Engineer: The target is a galectin from Strongyloidea.

Target sequence: MKLSRLSLRFNINLLKKNGDIALHLNPRFNEKGKGFICGKGKPGCVIRNSLVNGEWGNEEREGKNPFEKGVGFDLEIKNEEYAFQIFVNGERFASYAHRIDPREVGGLQIQGDIELTGIQLVGN

Starting minibinder: LLTIRLNLYVLKEPRPRGRRRRTKVVRRFPNPDPFTVKIKAASGASQTITVDLDNGVIIIEVEEEEQ

Structure prediction before any mutation:
């Protein structure tokens, strides 16, 4: 009999007022003793997508998951003209081309198996 | 356009999803540019944090284990 093994997960969402999601950042983690896939046999990945007019778009999954269970991280998301630029611990992780007008981002949501210890907002 | 910087700690294990109380804390911050908010999260708890960027409101909902 298999007992439930909950996957550790969290997400960071940049929101429009209408509930659409300009950037959904969703790291996925492997469980020890059970292989699971972020596509091509990766032990983990960070899924990026957007919810546009109530519909999810194509997932972007490139790169290794730089987040580690039980470890503190710094995450920076720069909302630039062409794309969100995403840095983890000061190193570039990914660019995410805009699918929603970047000026319409008015909310930030952080959910899941994560603790937020600091937040800073900087205007350009 | 904004740059968002977060300091975060990824839990070692997910918490069981049972019955629980939700605690809501609302903080308002002045019209900052930039500003820094430090939040002490309950150890091991899952959180939902919502920031209304236009109104400078941070809403924190925390799931606590049932006693």
């Amino acid at each position: 009999m298999k007992l439930s093994r909950l996957s550790l997960r969290f997400n960071i969402n940049l929101l429009k007022k209408n509930g659409d999601i300009a950037l959904h950042l969703n790291p996925r983690f492997n469980e020890k003793g059970k292989g699971f896939i972020c596509g091509k046999g990766k032990p983990g990945c960070v899924i990026r997508n957007s919810l546009v007019n109530g519909e999810w778009g194509n997932e972007e999954r490139e790169g290794k998951n730089p987040f580690e269970k039980g470890v503190g991280f710094d995450l920076e998301i720069k909302n630039e003209e062409y794309a969100f630029q995403i840095f983890v611990n000061g190193e570039r992780f990914a660019s995410y081309a805009h699918r929603i007008d970047p000026r319409e981002v008015g909310g930030l949501q952080i959910q899941g198996d994560i603790e937020l210890t600091g937040i800073q907002l900087v205007g350009n | 356009l904004l740059t968002i910087r977060l300091n975060l700690y990824v839990l070692k294990e997910p918490r069981p999803r049972g019955r629980r109380r939700r605690t809501k804390v609302v903080r308002r911050f002045p019209n900052p540019d930039p500003f820094t908010v430090k939040i002490k999260a309950a150890s091991g708890a899952s959180q939902t944090i919502t920031v209304d960027l236009d109104n400078g409101v941070i809403i924190i909902e925390v799931e606590e284990e049932e006693q």

Analyst: All structures and binding outcomes here come from computation, not measurement.

Engineer: What does L6I+V10I do, in the binder's first strand?

Analyst: The pair is predicted to be harmless, with no gain, so the starting design remains the parent. Binder Ile6 keeps target Ile12, Leu75 and Ile110 but loses Leu116 and Ile119. Binder Ile10 trades target Glu68 for Phe67 and Phe73. Both keep their backbone hydrogen bonds, and these similar hydrophobic side chains seem mostly to redistribute the packing.

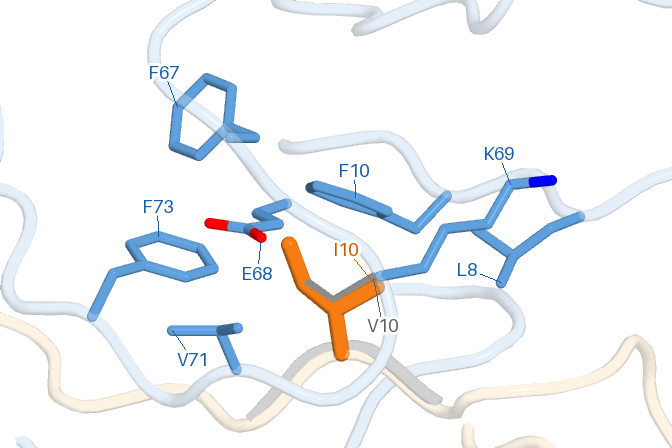
V10I near target Phe10, Phe67 and Phe73, with the old side chain gray, the new one orange and target residues blue. These views use one predicted model apiece and draw its polar contacts as dashes; some don't hold up in repeat predictions, and the text doesn't count them.

Engineer: And I39V+Q47P, in the third and fourth strands?

Analyst: That variant is predicted to bind about as well as the parent, which stays. Binder Ile39 only grazes target Leu116 and Thr117, and valine makes no lasting contact. Binder Gln47 hydrogen-bonds to the backbone of target Gly112 and Leu116, whereas proline, which lacks a backbone NH, loses those bonds. The contacts don't explain why this costs so little.

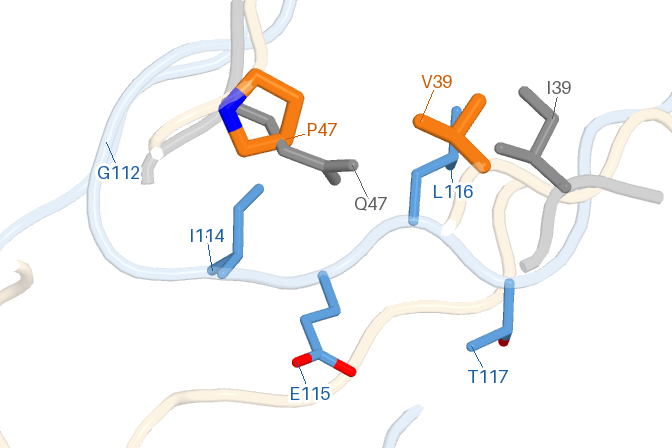
Q47P and I39V beside target Gly112, Leu116 and Thr117.

Engineer: What about L2D+N7S, in the opening loop and first strand?

Analyst: These swaps are predicted to leave stability essentially unchanged, and neither is kept. Binder Asp2 retains the backbone pairing with target Asn79 and adds bonds to Val122 and Asn124, while binder Leu1 loses packing. Binder Ser7, like the asparagine, hydrogen-bonds to target Asp74 and pairs with Thr117 and Gly118, so a smaller polar residue appears to do the same job.

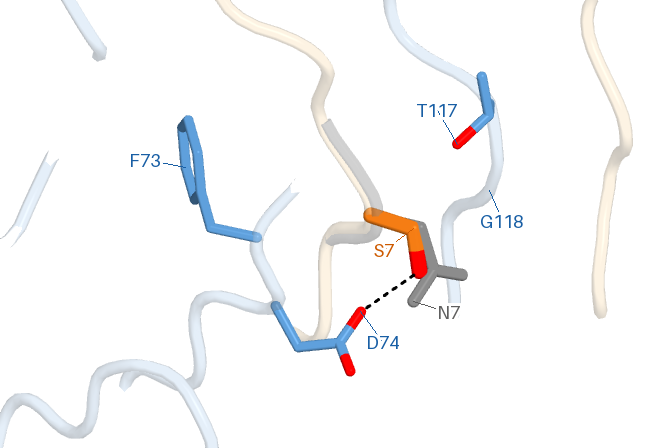
N7S with target Asp74, Thr117 and Gly118.

Engineer: How does R5D+T36V fare, in the first and third strands?

Analyst: It is predicted to destabilize the complex, so it is dropped. Binder Arg5 forms a salt bridge with target Glu76 and pairs with Gln120, and aspartate loses both. The binder shifts, and position 36, previously marginal, now lies against target Glu76 and Lys78 and pairs with Val122. Charge repulsion between binder Asp5 and target Glu76 is a plausible cause, though neither swap is seen alone.

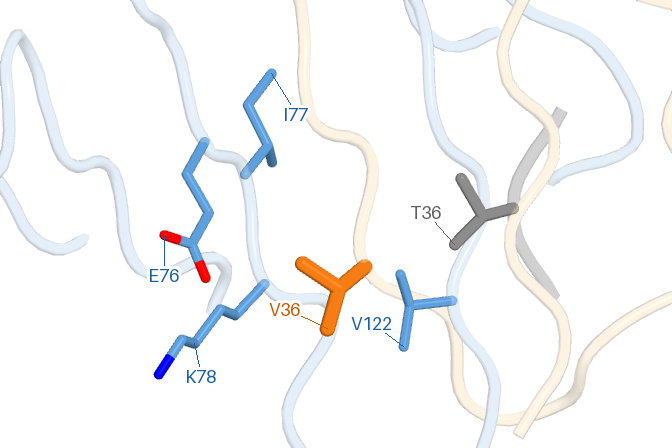
T36V near target Glu76, Lys78 and Val122, with the old binder laid onto the new pose.

Engineer: Next is E13N+T50V, in the loop after the first strand and in the fourth strand.

Analyst: The predicted effect is neutral, and the parent stands. Before and after, binder position 13 only brushes target Leu8, and position 50 skims target Leu108 and Gln109. Such peripheral side chains probably have little to gain from a change in charge or polarity.

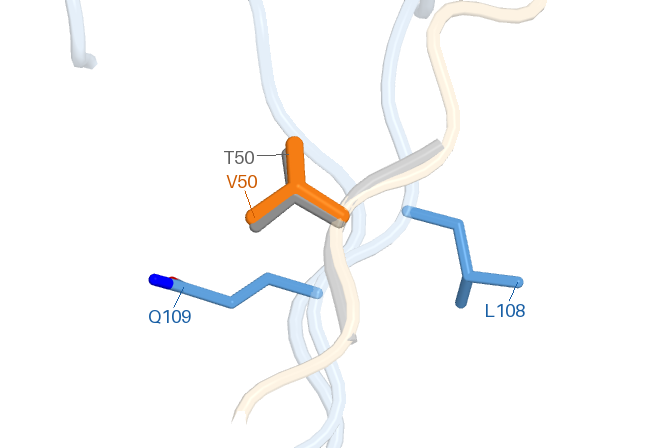
T50V beside target Leu108 and Gln109.

Engineer: What happens with T3W, early in the first strand?

Analyst: Tryptophan is predicted to be harmless but no help, and is not adopted. Binder Thr3 rests against target Glu76 and Lys78, while Trp3 touches Lys78 and Val122 and keeps the backbone pairing with Val122. Binder Arg5 switches its salt bridge from target Glu76 to Asp74. There seems to be room for bulk here without a reward for it.

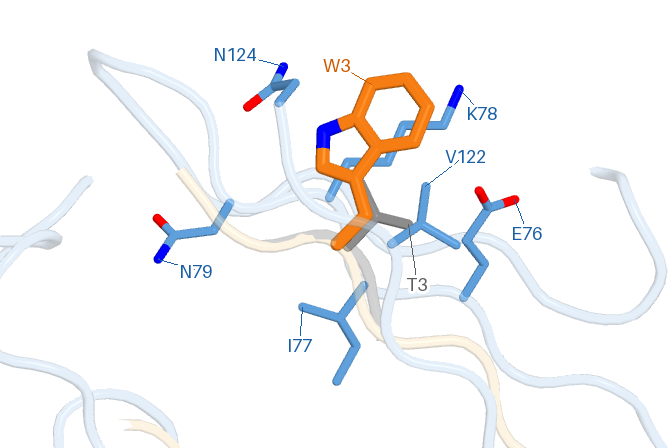
T3W among target Glu76, Lys78 and Val122.

Engineer: And Y9F+F35R, in the first and third strands?

Analyst: This variant is predicted to bind better and becomes the parent. Binder Phe9 still covers target Gly70, Val71 and Gly72 and pairs with the Glu115 backbone, but loses tyrosine's packing against Glu115. Binder Arg35 keeps the backbone pairing with target Leu121 without phenylalanine's packing there. Binder Leu8 and Ile39 gain contact with target Leu116. The contacts offer no clear reason for the gain, and neither swap can take the credit alone.

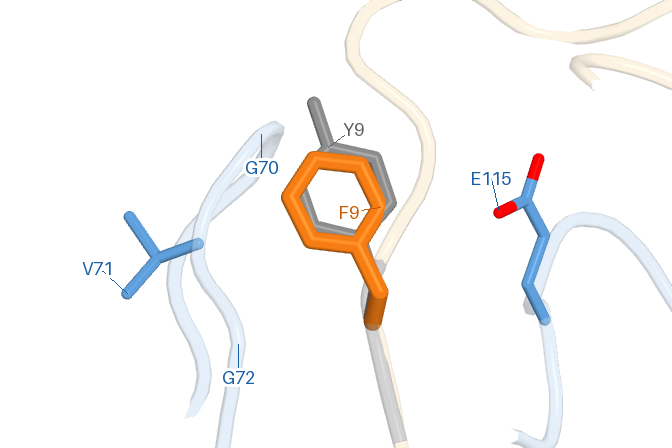
Y9F with target Gly70, Val71, Gly72 and Glu115.

Engineer: What does N7K do in the first strand?

Analyst: It is predicted to bind much like the parent, so asparagine stays. Binder Lys7 turns the hydrogen bond with target Asp74 into a salt bridge and preserves the pairing with Thr117 and Gly118. Asparagine, serine and lysine all make those backbone bonds, which may matter more than the charge.

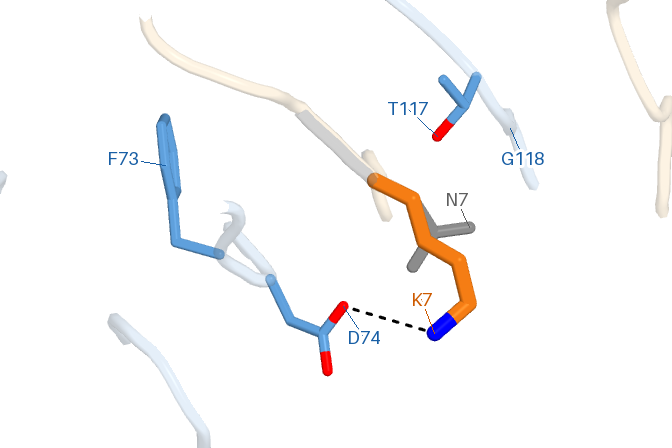
N7K beside target Asp74, Thr117 and Gly118.

Engineer: How about A42S, in the loop before the fourth strand?

Analyst: The swap is predicted to be neither helpful nor harmful, and is left out. Alanine and serine at binder position 42 both make only glancing contact with target Glu115, and the added hydroxyl finds no steady partner on the target.

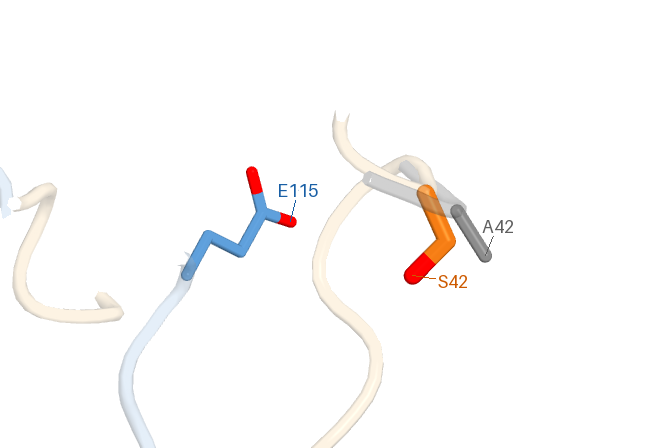
A42S near target Glu115.

Engineer: What comes of L8M+F9L, neighbors in the first strand?

Analyst: Together they are predicted to be harmful, and the parent is retained. Binder Leu8 sits in a hydrophobic pocket of target Phe73, Leu75, Ile114 and Leu116. Met8 leaves it for Thr117, while binder Leu9 moves in against target Phe10, Phe73, Ile114 and Leu116, giving up its pairing with Glu115. The strand appears to slip out of register, which could explain the loss.

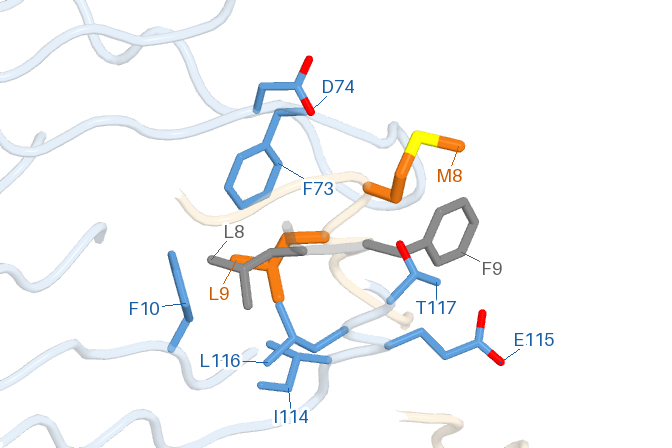
L8M and F9L near target Phe73, Ile114, Leu116 and Thr117, with the old binder laid onto the new pose.

Engineer: And V10G+I49F, in the first and fourth strands?

Analyst: The variant is predicted to bind worse and is set aside. Binder Val10 nestles among target Leu8, Phe10, Glu68, Lys69 and Phe73. Glycine loses all that packing and the backbone bond to Val71. Binder Phe49 keeps isoleucine's contacts and adds packing against target Ile110. An emptied pocket and a floppier strand are the likelier cause, though the phenylalanine may contribute.

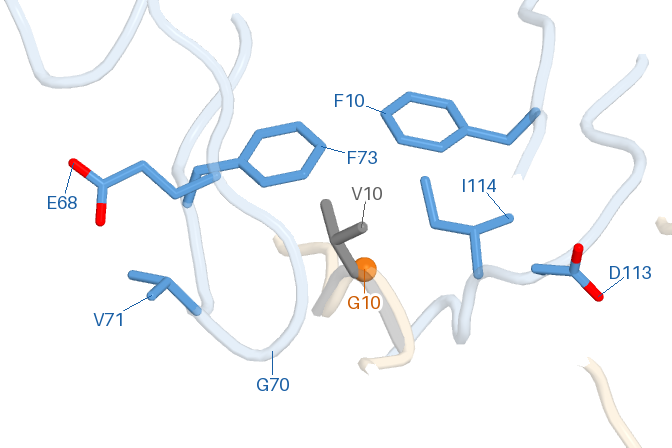
V10G with target Phe10, Glu68, Val71 and Phe73.

Engineer: What about L8F by itself, in the first strand?

Analyst: It is predicted to destabilize the complex severely, so leucine stays. Binder Phe8 holds on to target Phe73 but loses Leu75, Ile114 and Leu116. Its neighbors suffer too: binder Leu6 loses target Leu116, and binder Phe9 loses Gly70 and Val71. The rigid ring probably fits this pocket poorly and disturbs the strand around it.

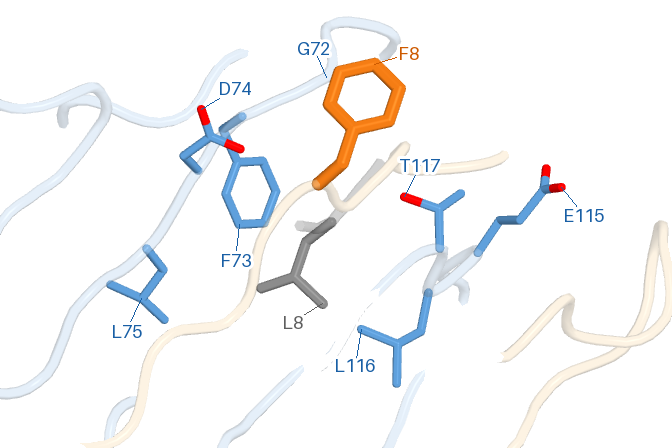
L8F near target Phe73, Leu75 and Leu116.

Engineer: How does F9R+I49V turn out, in the first and fourth strands?

Analyst: This pair is predicted to stabilize the complex, and both swaps enter the parent. Binder Arg9 lies along target Val71 and Gly72 as phenylalanine does, and adds a salt bridge to Glu115 and a hydrogen bond to the Gly70 backbone. Binder Val49 preserves isoleucine's pairing with target Ile110 and contact with Leu116. Arginine's long stem and charged tip suit a flat patch beside an acid, making it the plausible source of the gain, although it is not isolated.

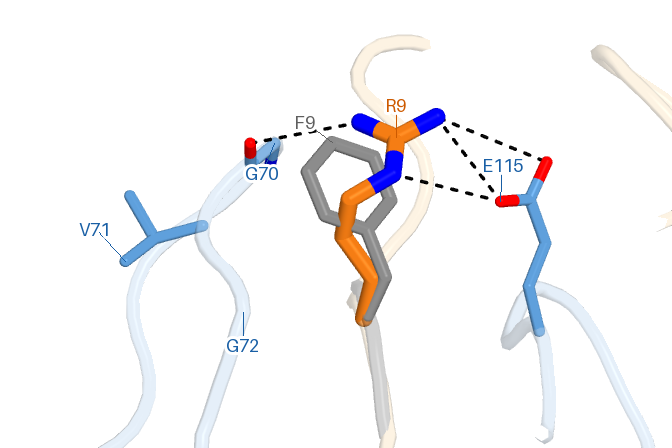
F9R with target Gly70, Val71, Gly72 and Glu115.

Engineer: And L8Y+L11F, in the first strand and the loop after it?

Analyst: That combination is predicted to bind far worse and is not carried forward. Binder Tyr8 keeps target Phe73, Ile114 and Leu116 but loses Leu75 and Ile110. Binder Phe11 keeps target Asp113 and Glu115 and adds Ile114, but loses leucine's backbone bond to Gly70. Given the L8F result, an aromatic ring at position 8 is the main suspect, here with a hydroxyl that is costly to bury.

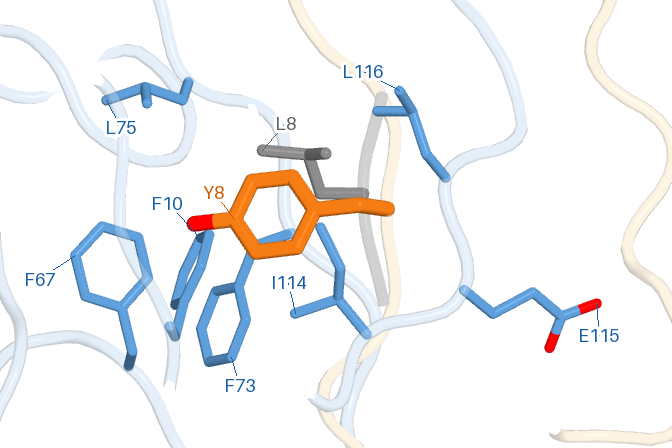
L8Y among target Phe73, Leu75, Ile114 and Leu116.

Engineer: What does L2Y do in the opening loop?

Analyst: Tyrosine is predicted to be harmful, so the parent keeps leucine. Binder Tyr2 retains the backbone pairing with target Asn79, adds packing and a hydrogen bond there, and bonds to the Val105 backbone. Farther away, binder Ile58 loses target Ile119. The local contacts look richer, so they don't account for the outcome.

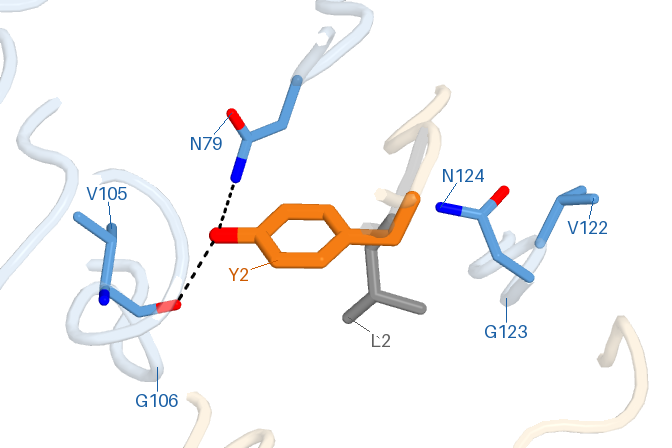
L2Y beside target Asn79 and Val105.

Engineer: And L53F, in the loop after the fourth strand?

Analyst: This swap is predicted to be helpful and joins the parent. Binder Leu53 covers target Gly106, Gly107, Leu108 and Leu121. Phenylalanine keeps these, along with the backbone pairing to Gly106, and extends to Val105. The glycines probably leave an open surface where a broad ring can lie.

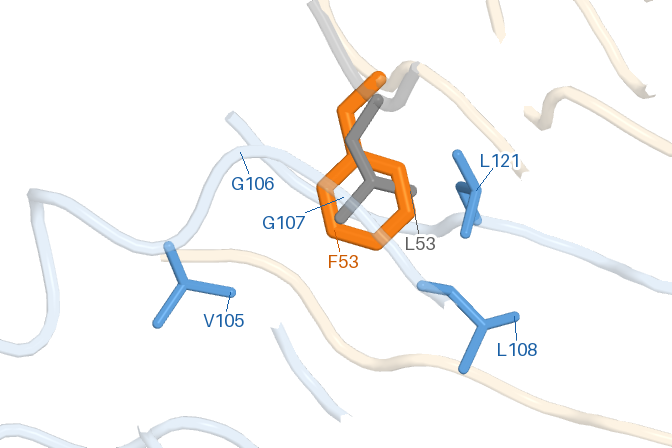
L53F against target Val105, Gly106, Gly107, Leu108 and Leu121.

Engineer: Which design is best overall?

Analyst: The one carrying Y9R+F35R+I49V+L53F relative to the start. It is predicted to bind far better than the starting design, and its modelled interface is a confident one.

Final sequence: LLTIRLNLRVLKEPRPRGRRRRTKVVRRFPNPDPRTVKIKAASGASQTVTVDFDNGVIIIEVEEEEQ

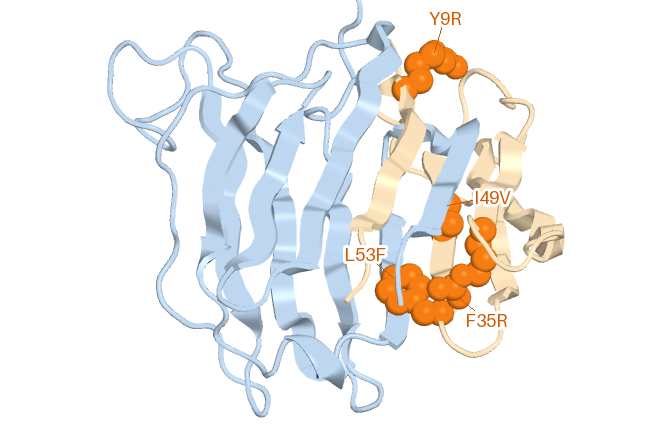
The whole final complex, with the target pale blue, the binder pale orange and side chains that differ from the start as orange spheres.

Engineer: So what does this target want from a binder?

Analyst: The predictions favor strands that pair backbone to backbone with the target's own. The binder's first strand runs between target Gly70 to Asn79 and Asp113 to Val122, and its third and fourth strands add pairing along Thr117 to Leu121 and Leu108 to Gly112.

On the first strand's inward face, they favor aliphatic side chains: isoleucine at binder position 4, leucine or isoleucine at 6, leucine at 8, and valine or isoleucine at 10. On the other face, the best design has Arg5 and Arg9 meeting target Glu76 and Glu115, and a polar residue at 7 beside target Asp74. Valine suffices at binder position 49, and phenylalanine is favored at 53. Positions 3, 13, 42 and 50 tolerate the swaps tried.

Above all, the predictions argue against an aromatic ring at binder position 8, and they also disfavor tyrosine at 2. With less certainty, since these come from paired swaps, they warn against an acid at 5, glycine at 10, and changes at 8 and 9 that shift the strand's register.